Antibody substitutions against UPF0225 protein D779_2394

The target is UPF0225 protein D779_2394 from Pseudomonadota, or possibly one domain of it.

Target sequence: MPEPCPCGSGRPYPECCQPHIEGAARPRTAEELMRSRYTAYATHAIAYLSHSWHPDTRPSDLTPDRDLKWIGLKILSTEAGGPDDETGWVAFVARYKIGGRAHRLRERSRFVRHEGRWVYLDGEIEERHR

The binder is an antibody Fv, starting from these heavy and light chains: VH: QVQLVQSGAEVKKPGASVKVSCKAFGYTFDDYLMHWVRQAPGQGLEWVGWIIFKSNTTRYAQKFQGRVTMTRDTSISTAYMELSRLRSDDTAVYYCARRYQKDDVYSWSWGQGTMVTVSS VL: DIQMTQSPSSVSASVGDRVTIACQASQYIHNVLNWYQQRPGKAPQLLIYKASNLHSGVPSRFSGSGSGTDFTLTINSLQPEDFATYYCQQDFSPRLTFGGGTKLEIK

This is the structural model for those sequences.
Amino acid sequence: MPEPCPCGSGRPYPECCQPHIEGAARPRTAEELMRSRYTAYATHAIAYLSHSWHPDTRPSDLTPDRDLKWIGLKILSTEAGGPDDETGWVAFVARYKIGGRAHRLRERSRFVRHEGRWVYLDGEIEERHR
Amino acid sequence: QVQLVQSGAEVKKPGASVKVSCKAFGYTFDDYLMHWVRQAPGQGLEWVGWIIFKSNTTRYAQKFQGRVTMTRDTSISTAYMELSRLRSDDTAVYYCARRYQKDDVYSWSWGQGTMVTVSS
Amino acid sequence: DIQMTQSPSSVSASVGDRVTIACQASQYIHNVLNWYQQRPGKAPQLLIYKASNLHSGVPSRFSGSGSGTDFTLTINSLQPEDFATYYCQQDFSPRLTFGGGTKLEIK
């Protein structure tokens, strides 16, 4: 059995995020993009993070924190972001560890089309993490 | 290259609204950010917000939430910034601006500015 | 928001002088800082992008340095046409913020 996808969808990685990260298929929805971007963070796929980020909001340096390990993703809700939409929102909780200490990131991310593809635009952090 | 041409100067009374236009030439940025920045006389530059033409998606500085609305008309490649409930401290030159970055070319294009004067 | 602190607010200098202008960001922005020159009645014009890269057509007497939070614009051998106001601008966040400006007066 192939390894489960890091995004927590319950699907195998080759049938979930891997085609998106490798460029074989574009995410069809904002949620698929969000899951693929989480997986890209977890697997250090920096080129995919850059490609899937709106060029006007993308950080100039996407160097990963070597001490940071992503340990889970839970999608809380979505608003729009379907295959025919121009904008979409995905609320989620992502968990990570630094130095053995667990943290949570809760964000409502906004996604838009850039040159026909879904990209990450910006987000609002909805609670302080610890 | 994108060239940005703005509407002419405006004089308004306190409590009124103003709508500044910014026409873009060079149609390669429909889904890129168009920023609005203002500069009060003798003062520095202050970000007001941005809009994406294609998606009509906006973000405003907190200071302007509830008073600014950014819109656009994609058929004439024109962005608009409307500021309501004007006060004398809204007197400023209002600029539209956008970043261009493709391959190894990096630049910022600025409109010529629109002076808005608020006086009784 | 990322606050940009620029100093000095004004400087008087003679033609031929070396002038430095400092800009400090309230958080780490790597090298994603631009410098603009603004002449009276004109829109700002890009001088330096990403801390140290000269924009096309900018004379080599202008240089930029720094990374992280502390940045410097240097003008070597000041010329009469350099009389203007200079702004730093972070481009790390799409919520753009600018330094307060430095007015350079030729003495």
């Amino acid at each position: 059995m192939p390894e489960p996808c890091p995004c927590g969808s319950g699907r195998p990685y080759p049938e979930c995020c891997q085609p998106h990260i490798e460029g074989a298929a574009r995410p069809r929805t904002a949620e698929e993009l969000m899951r693929s971007r989480y997986t890209a963070y977890a697997t250090h796929a920096i080129a995919y993070l850059s490609h899937s980020w709106h060029p006007d909001t993308r950080p100039s340096d996407l160097t990963p924190d070597r001490d940071l390990k992503w340990i889970g993703l839970k999608i809380l809700s979505t608003e729009a972001g379907g295959p025919d939409d121009e904008t979409g929102w995905v609320a989620f909780v992502a968990r990570y560890k630094i130095g053995g200490r667990a943290h949570r990131l809760r964000e409502r991310s906004r996604f838009v089309r850039h040159e026909g593809r879904w990209v990450y635009l910006d987000g609002e952090i909805e609670e302080r993490h610890r | 290259q994108v060239q940005l041409v703005q509407s002419g100067a405006e004089v308004k009374k306190p409590g009124a609204s103003v709508k500044v236009s910014c026409k873009a030439f060079g149609y390669t940025f429909d889904d890129y950010l168009m920023h609005w920045v203002r500069q009060a006389p003798g003062q520095g530059l202050e970000w007001v917000g941005w809009i994406i033409f294609k998606s009509n998606t906006t973000r405003y500085a907190q200071k302007f939430q509830g008073r600014v609305t950014m819109t656009r008309d994609t058929s004439i490649s024109t962005a608009y910034m409307e500021l309501s409930r004007l006060r004398s401290d809204d007197t400023a030159v209002y600029y539209c601006a956008r970043r261009y970055q493709k391959d190894d070319v990096y630049s910022w294009s600025w409109g010529q500015g629109t002076m808005v004067t608020v006086s009784s | 928001d990322i606050q940009m602190t620029q100093s000095p607010s004004s400087v008087s200098a003679s033609v031929g002088d070396r002038v430095t202008i400092a800009c400090q960001a309230s958080q780490y922005i790597h090298n994603v800082l631009n410098w603009y020159q603004q002449r009276p009645g004109k829109a700002p014009q890009l001088l330096i992008y990403k801390a140290s890269n000269l924009h096309s057509g900018v004379p080599s007497r202008f240089s930029g340095s720094g990374s992280g939070t502390d940045f410097t614009l240097t003008i070597n051998s000041l010329q009469p046409e350099d009389f203007a106001t200079y702004y730093c601008q972070q481009d790390f966040s799409p919520r753009l913020t600018f330094g307060g400006g430095t007015k350079l007066e030729i003495k």

The target's site centres on a loop from Trp53 to Asp65, rich in aspartate and proline, and on strands carrying Arg110, Leu121 and Asp122. Numbering is sequential along each chain. All structures and binding outcomes here are computed, not measured.

Variant 1. Tyrosine goes in place of heavy Arg99, which in CDR-H3 forms a salt bridge with target Asp56 and hydrogen-bonds to the backbone of target Pro55. Predicted affinity falls sharply. No reliable pose emerges, but the loss of a positive charge beside the acidic loop is a likely cause.

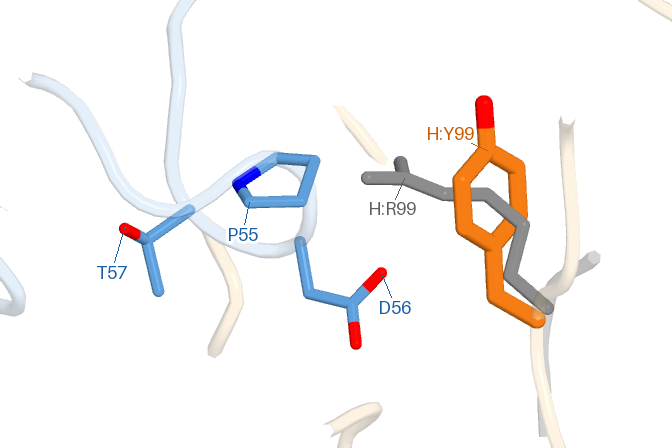
Tyrosine (orange) in place of heavy Arg99 (gray), overlaid on the earlier pose, with target Pro55, Asp56 and Thr57 (blue). The close-ups each come from a single predicted structure, whose polar contacts are dashed; some don't hold up in repeat predictions, and the text doesn't count them.

Variant 2. Alanine goes in place of heavy Ile52, a CDR-H2 residue resting against target Leu121. Computed binding is about the same, and the starting design is retained. The pose shifts, leaving alanine grazing target Asp56. New contacts with target Ser60 and Asp65 may offset lost hydrogen bonds to Pro55 and Asp56.

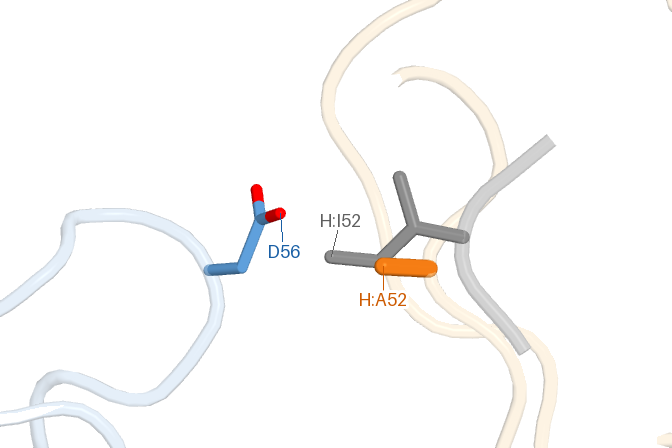
Alanine in place of heavy Ile52 near target Asp56, with the old binder overlaid on the new pose.

Variant 3. Lysine goes in place of heavy Asp31, which in CDR-H1 touches target His114 and makes backbone-mediated hydrogen bonds with target His54 and Glu115. Predicted affinity holds level, and the substitution is not kept. In a shifted pose, lysine only brushes target Asp56, while added packing on target Ser60, Asp61 and Asp65 perhaps compensates.

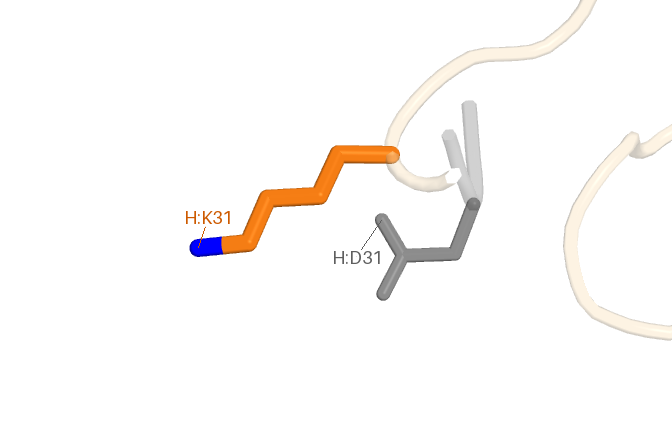
Lysine in place of heavy Asp31, with the old binder overlaid on the new pose.

Variant 4. Tryptophan goes in place of heavy Arg99, the partner of target Pro55 and Asp56. The predicted loss is large. The complex cannot be modelled with confidence; a bulky, neutral ring presumably cannot reproduce arginine's charge and flexible reach.

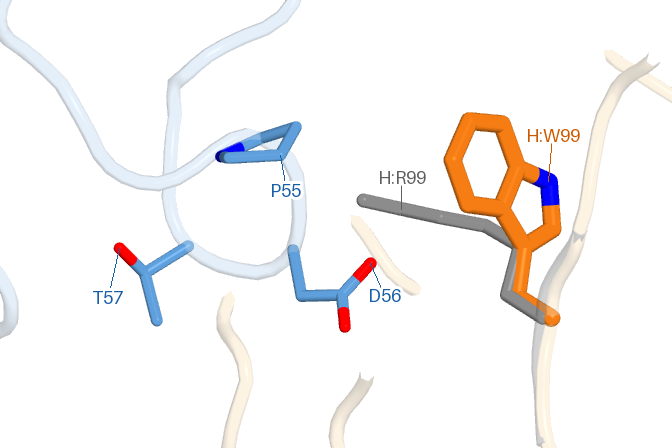
Tryptophan in place of heavy Arg99, overlaid on the earlier pose, with target Pro55, Asp56 and Thr57.

Variant 5. Arginine goes in place of both heavy Trp50, which lies against target Leu121, and light His30, which touches target Asp61. Computed binding goes down steeply, with no dependable pose. A charge beside hydrophobic Leu121 could be costly, but the effects of the two substitutions cannot be separated.

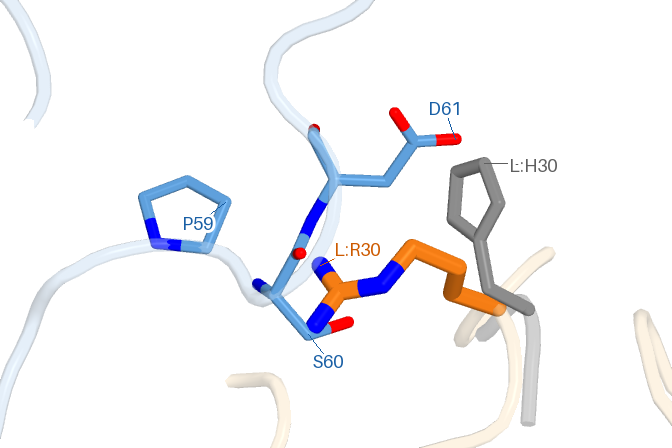
Arginine in place of light His30, overlaid on the earlier pose, with target Pro59, Ser60 and Asp61.

Variant 6. Asparagine goes in place of heavy Arg99, again the residue bonded to target Pro55 and Asp56. Predicted affinity falls, though less than with the aromatic rings. The pose is uncertain. Asparagine may avoid their crowding while still lacking arginine's length and charge.

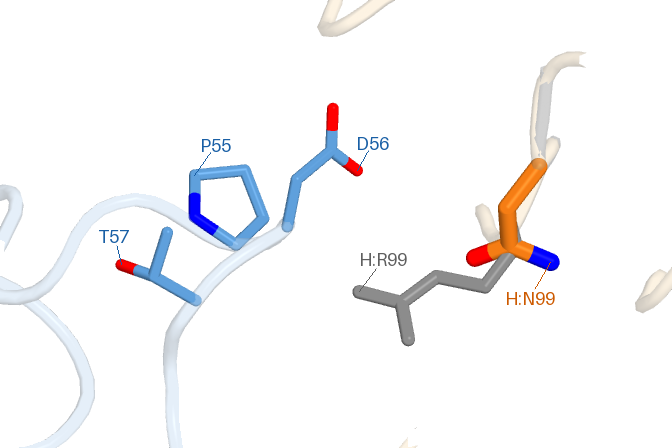
Asparagine in place of heavy Arg99, overlaid on the earlier pose, with target Pro55, Asp56 and Thr57.

Variant 7. Tryptophan goes in place of heavy Thr58, whose backbone hydrogen-bonds to target Arg110, and asparagine in place of heavy Gln101, which has no consistent target contact. Computed binding goes up, making this the best design so far. Heavy Trp58 keeps the backbone bond, while heavy Asn101 bonds to the backbone of target Arg58 and lies against Ser60. Elsewhere, packing on the target loop grows, although some hydrogen bonds to Pro55 and Asp56 disappear. The shorter amide may fit the loop better, but neither substitution can be credited alone.

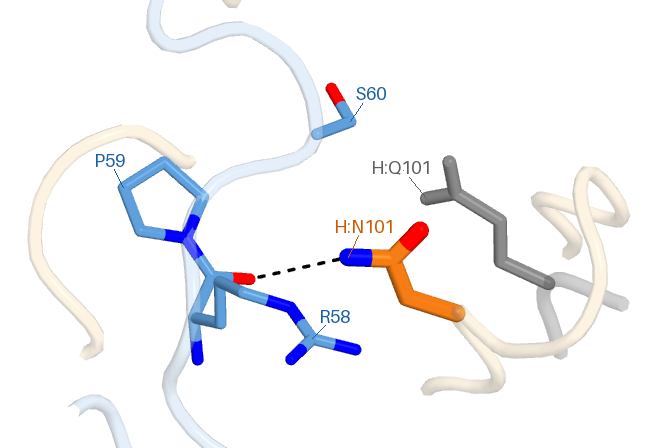
Asparagine in place of heavy Gln101 near target Arg58, Pro59 and Ser60, with the old binder overlaid on the new pose.

Variant 8. Alanine goes in place of light Val32, a CDR-L1 residue now packed against target Asp61. The result is a predicted loss relative to variant 7. Alanine scarcely reaches target Ser60, and heavy Asn101 and Tyr106 lose their packing on that serine. Valine's branched side chain probably helps seat the loop against both chains.

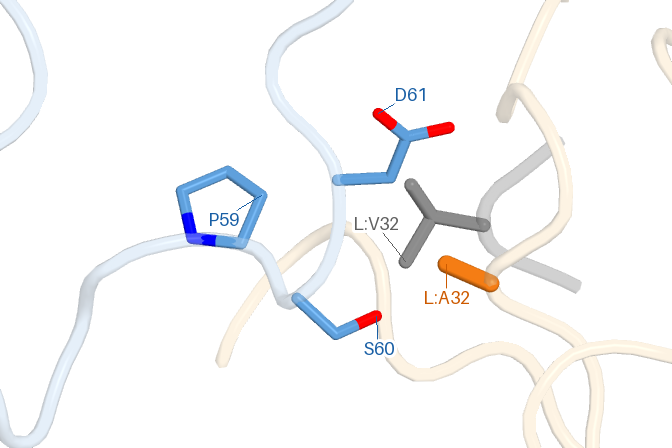
Alanine in place of light Val32, with target Pro59, Ser60 and Asp61.

Variant 9. Leucine goes in place of heavy Arg99, which in the best design so far hydrogen-bonds to the backbone of target Asp56 and Arg58. Computed binding goes down. Leucine makes no lasting contact, and heavy Trp50, Ile52 and Asn101 each lose some packing. Taken together, the replacements suggest that this position needs a long, positive hydrogen-bond donor.

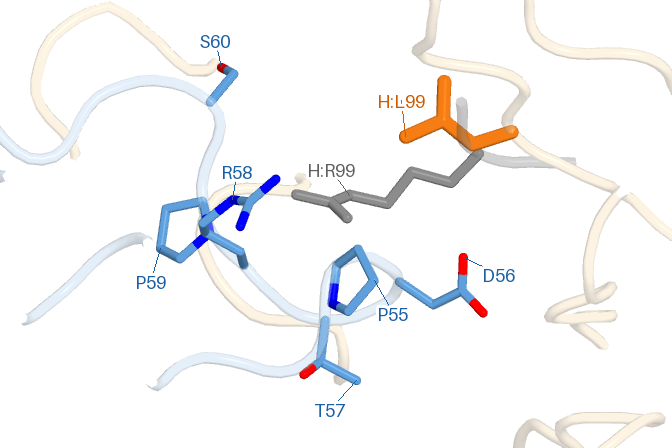
Leucine in place of heavy Arg99, with target residues Pro55 through Ser60.

Variant 10. Serine goes in place of light Asn31, which leans on target Asp61. Predicted affinity rises, and serine is carried forward. Its backbone hydrogen-bonds to Asp61, while light His30 gains contact with target Leu62 and light Phe92 with target Trp53. The smaller side chain may let the light chain settle closer to the loop.

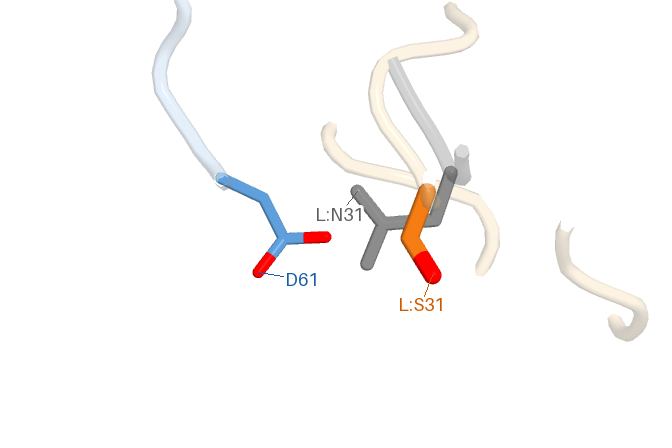
Serine in place of light Asn31, with target Asp61.

Variant 11. Lysine goes in place of heavy Trp50, whose ring covers target Leu121 and Asp122. A large predicted loss follows, and no trustworthy pose is found. This strand surface seems to need broad packing more than a positive charge, despite the nearby aspartate. That reading also fits variant 5.

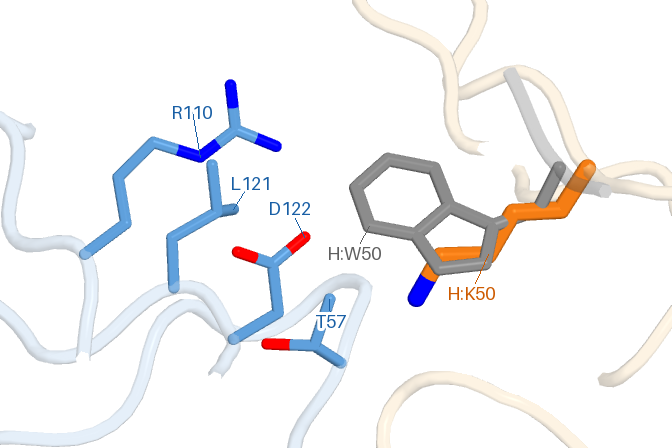
Lysine in place of heavy Trp50, with target Thr57, Arg110, Leu121 and Asp122.

Variant 12. Arginine goes in place of light Val32, the neighbour of target Asp61. Predicted affinity falls far below that of variant 10. The antibody adopts a different pose, in which arginine touches and hydrogen-bonds to target Ser60. With alanine also unfavourable, the position appears to need a side chain close to valine in size.

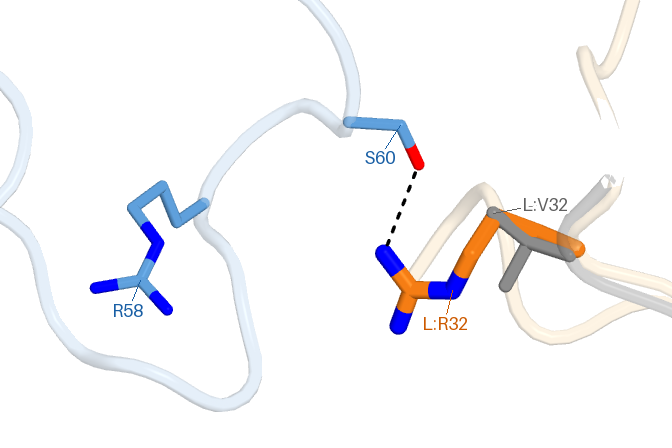
Arginine in place of light Val32 near target Arg58 and Ser60, with the old binder overlaid on the new pose.

Variant 13. Aspartate goes in place of heavy Lys102, which forms a salt bridge with target Asp56. Computed binding goes down markedly. The new residue has no stable contact, and the hydrogen bonds from heavy Asn101 to target Arg58 and from light Ser31 to target Asp61 vanish. Reversing the charge probably turns attraction into repulsion and loosens the hold along the loop.

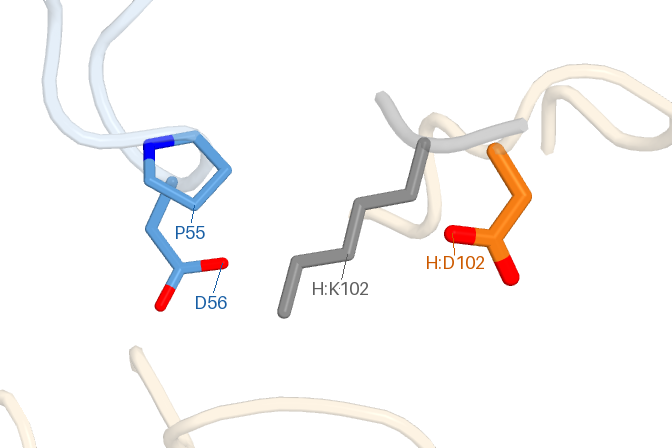
Aspartate in place of heavy Lys102, with target Pro55 and Asp56.

Variant 14. Leucine goes in place of heavy Asn101, which bonds to the backbone of target Arg58 and touches Ser60. Predicted affinity falls. Leucine still meets Ser60, but the hydrogen bond is gone, as is the salt bridge from heavy Lys102 to target Asp56. Because leucine and asparagine are similar in shape, the polar amide is probably what matters.

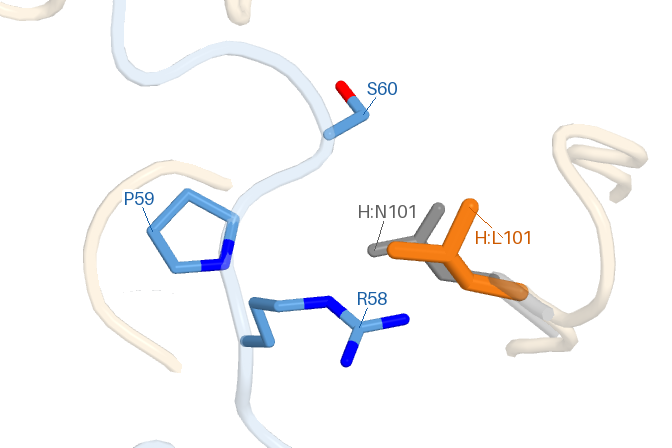
Leucine in place of heavy Asn101, with target Arg58, Pro59 and Ser60.

Variant 15. Phenylalanine goes in place of light His30, which contacts target Asp61 and Leu62 and hydrogen-bonds to the backbone of Thr63. This brings a predicted gain, and the substitution is kept. The ring nestles among target Tyr41, Leu62, Thr63, Pro64 and Leu68, while light Tyr28 adds contacts with target Asp65 and Tyr96. Covering this largely hydrophobic patch likely outweighs the hydrogen bonds lost at light positions 30 and 31.

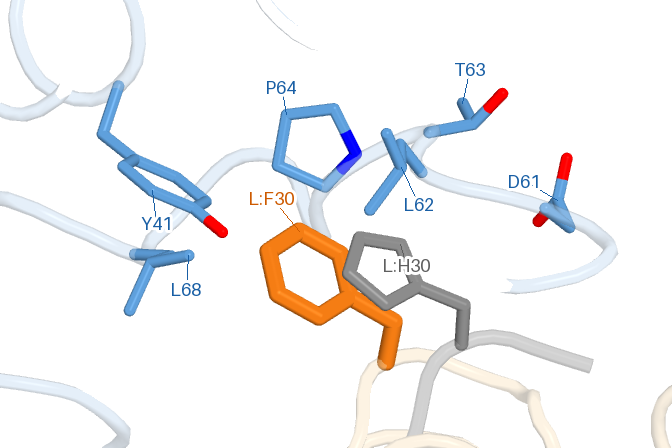
Phenylalanine in place of light His30, with target Tyr41, Asp61, Leu62, Thr63, Pro64 and Leu68.

Variant 15 is the best design overall, with predicted binding far above that of the start. It carries heavy Trp58 and Asn101 together with light Phe30 and Ser31.

Final sequences: VH: QVQLVQSGAEVKKPGASVKVSCKAFGYTFDDYLMHWVRQAPGQGLEWVGWIIFKSNTWRYAQKFQGRVTMTRDTSISTAYMELSRLRSDDTAVYYCARRYNKDDVYSWSWGQGTMVTVSS VL: DIQMTQSPSSVSASVGDRVTIACQASQYIFSVLNWYQQRPGKAPQLLIYKASNLHSGVPSRFSGSGSGTDFTLTINSLQPEDFATYYCQQDFSPRLTFGGGTKLEIK

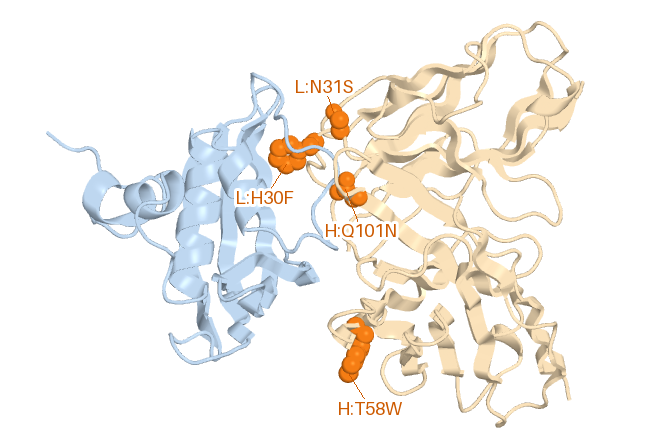
The final complex, with the target pale blue, the binder pale orange and side chains that differ from the start as orange spheres.

The predictions favor a binder that meets the target loop with polar groups around Asp56 and nonpolar ones farther along. In the heavy chain, this means arginine at 99 and asparagine at 101 to bond to the loop's backbone, a positive lysine at 102 for target Asp56, and a broad aromatic ring at 50 over target Leu121. In the light chain, it means phenylalanine at 30 for the patch around target Leu62, a small serine at 31 and a compact valine at 32. Heavy positions 31 and 52 tolerate the substitutions tried, and the separate value of heavy Trp58 is unknown. The predictions argue against neutral replacements for heavy Arg99, a nonpolar residue at heavy 101, a negative charge at heavy 102, a positive charge at heavy 50, and either shrinking light Val32 or making it long and charged.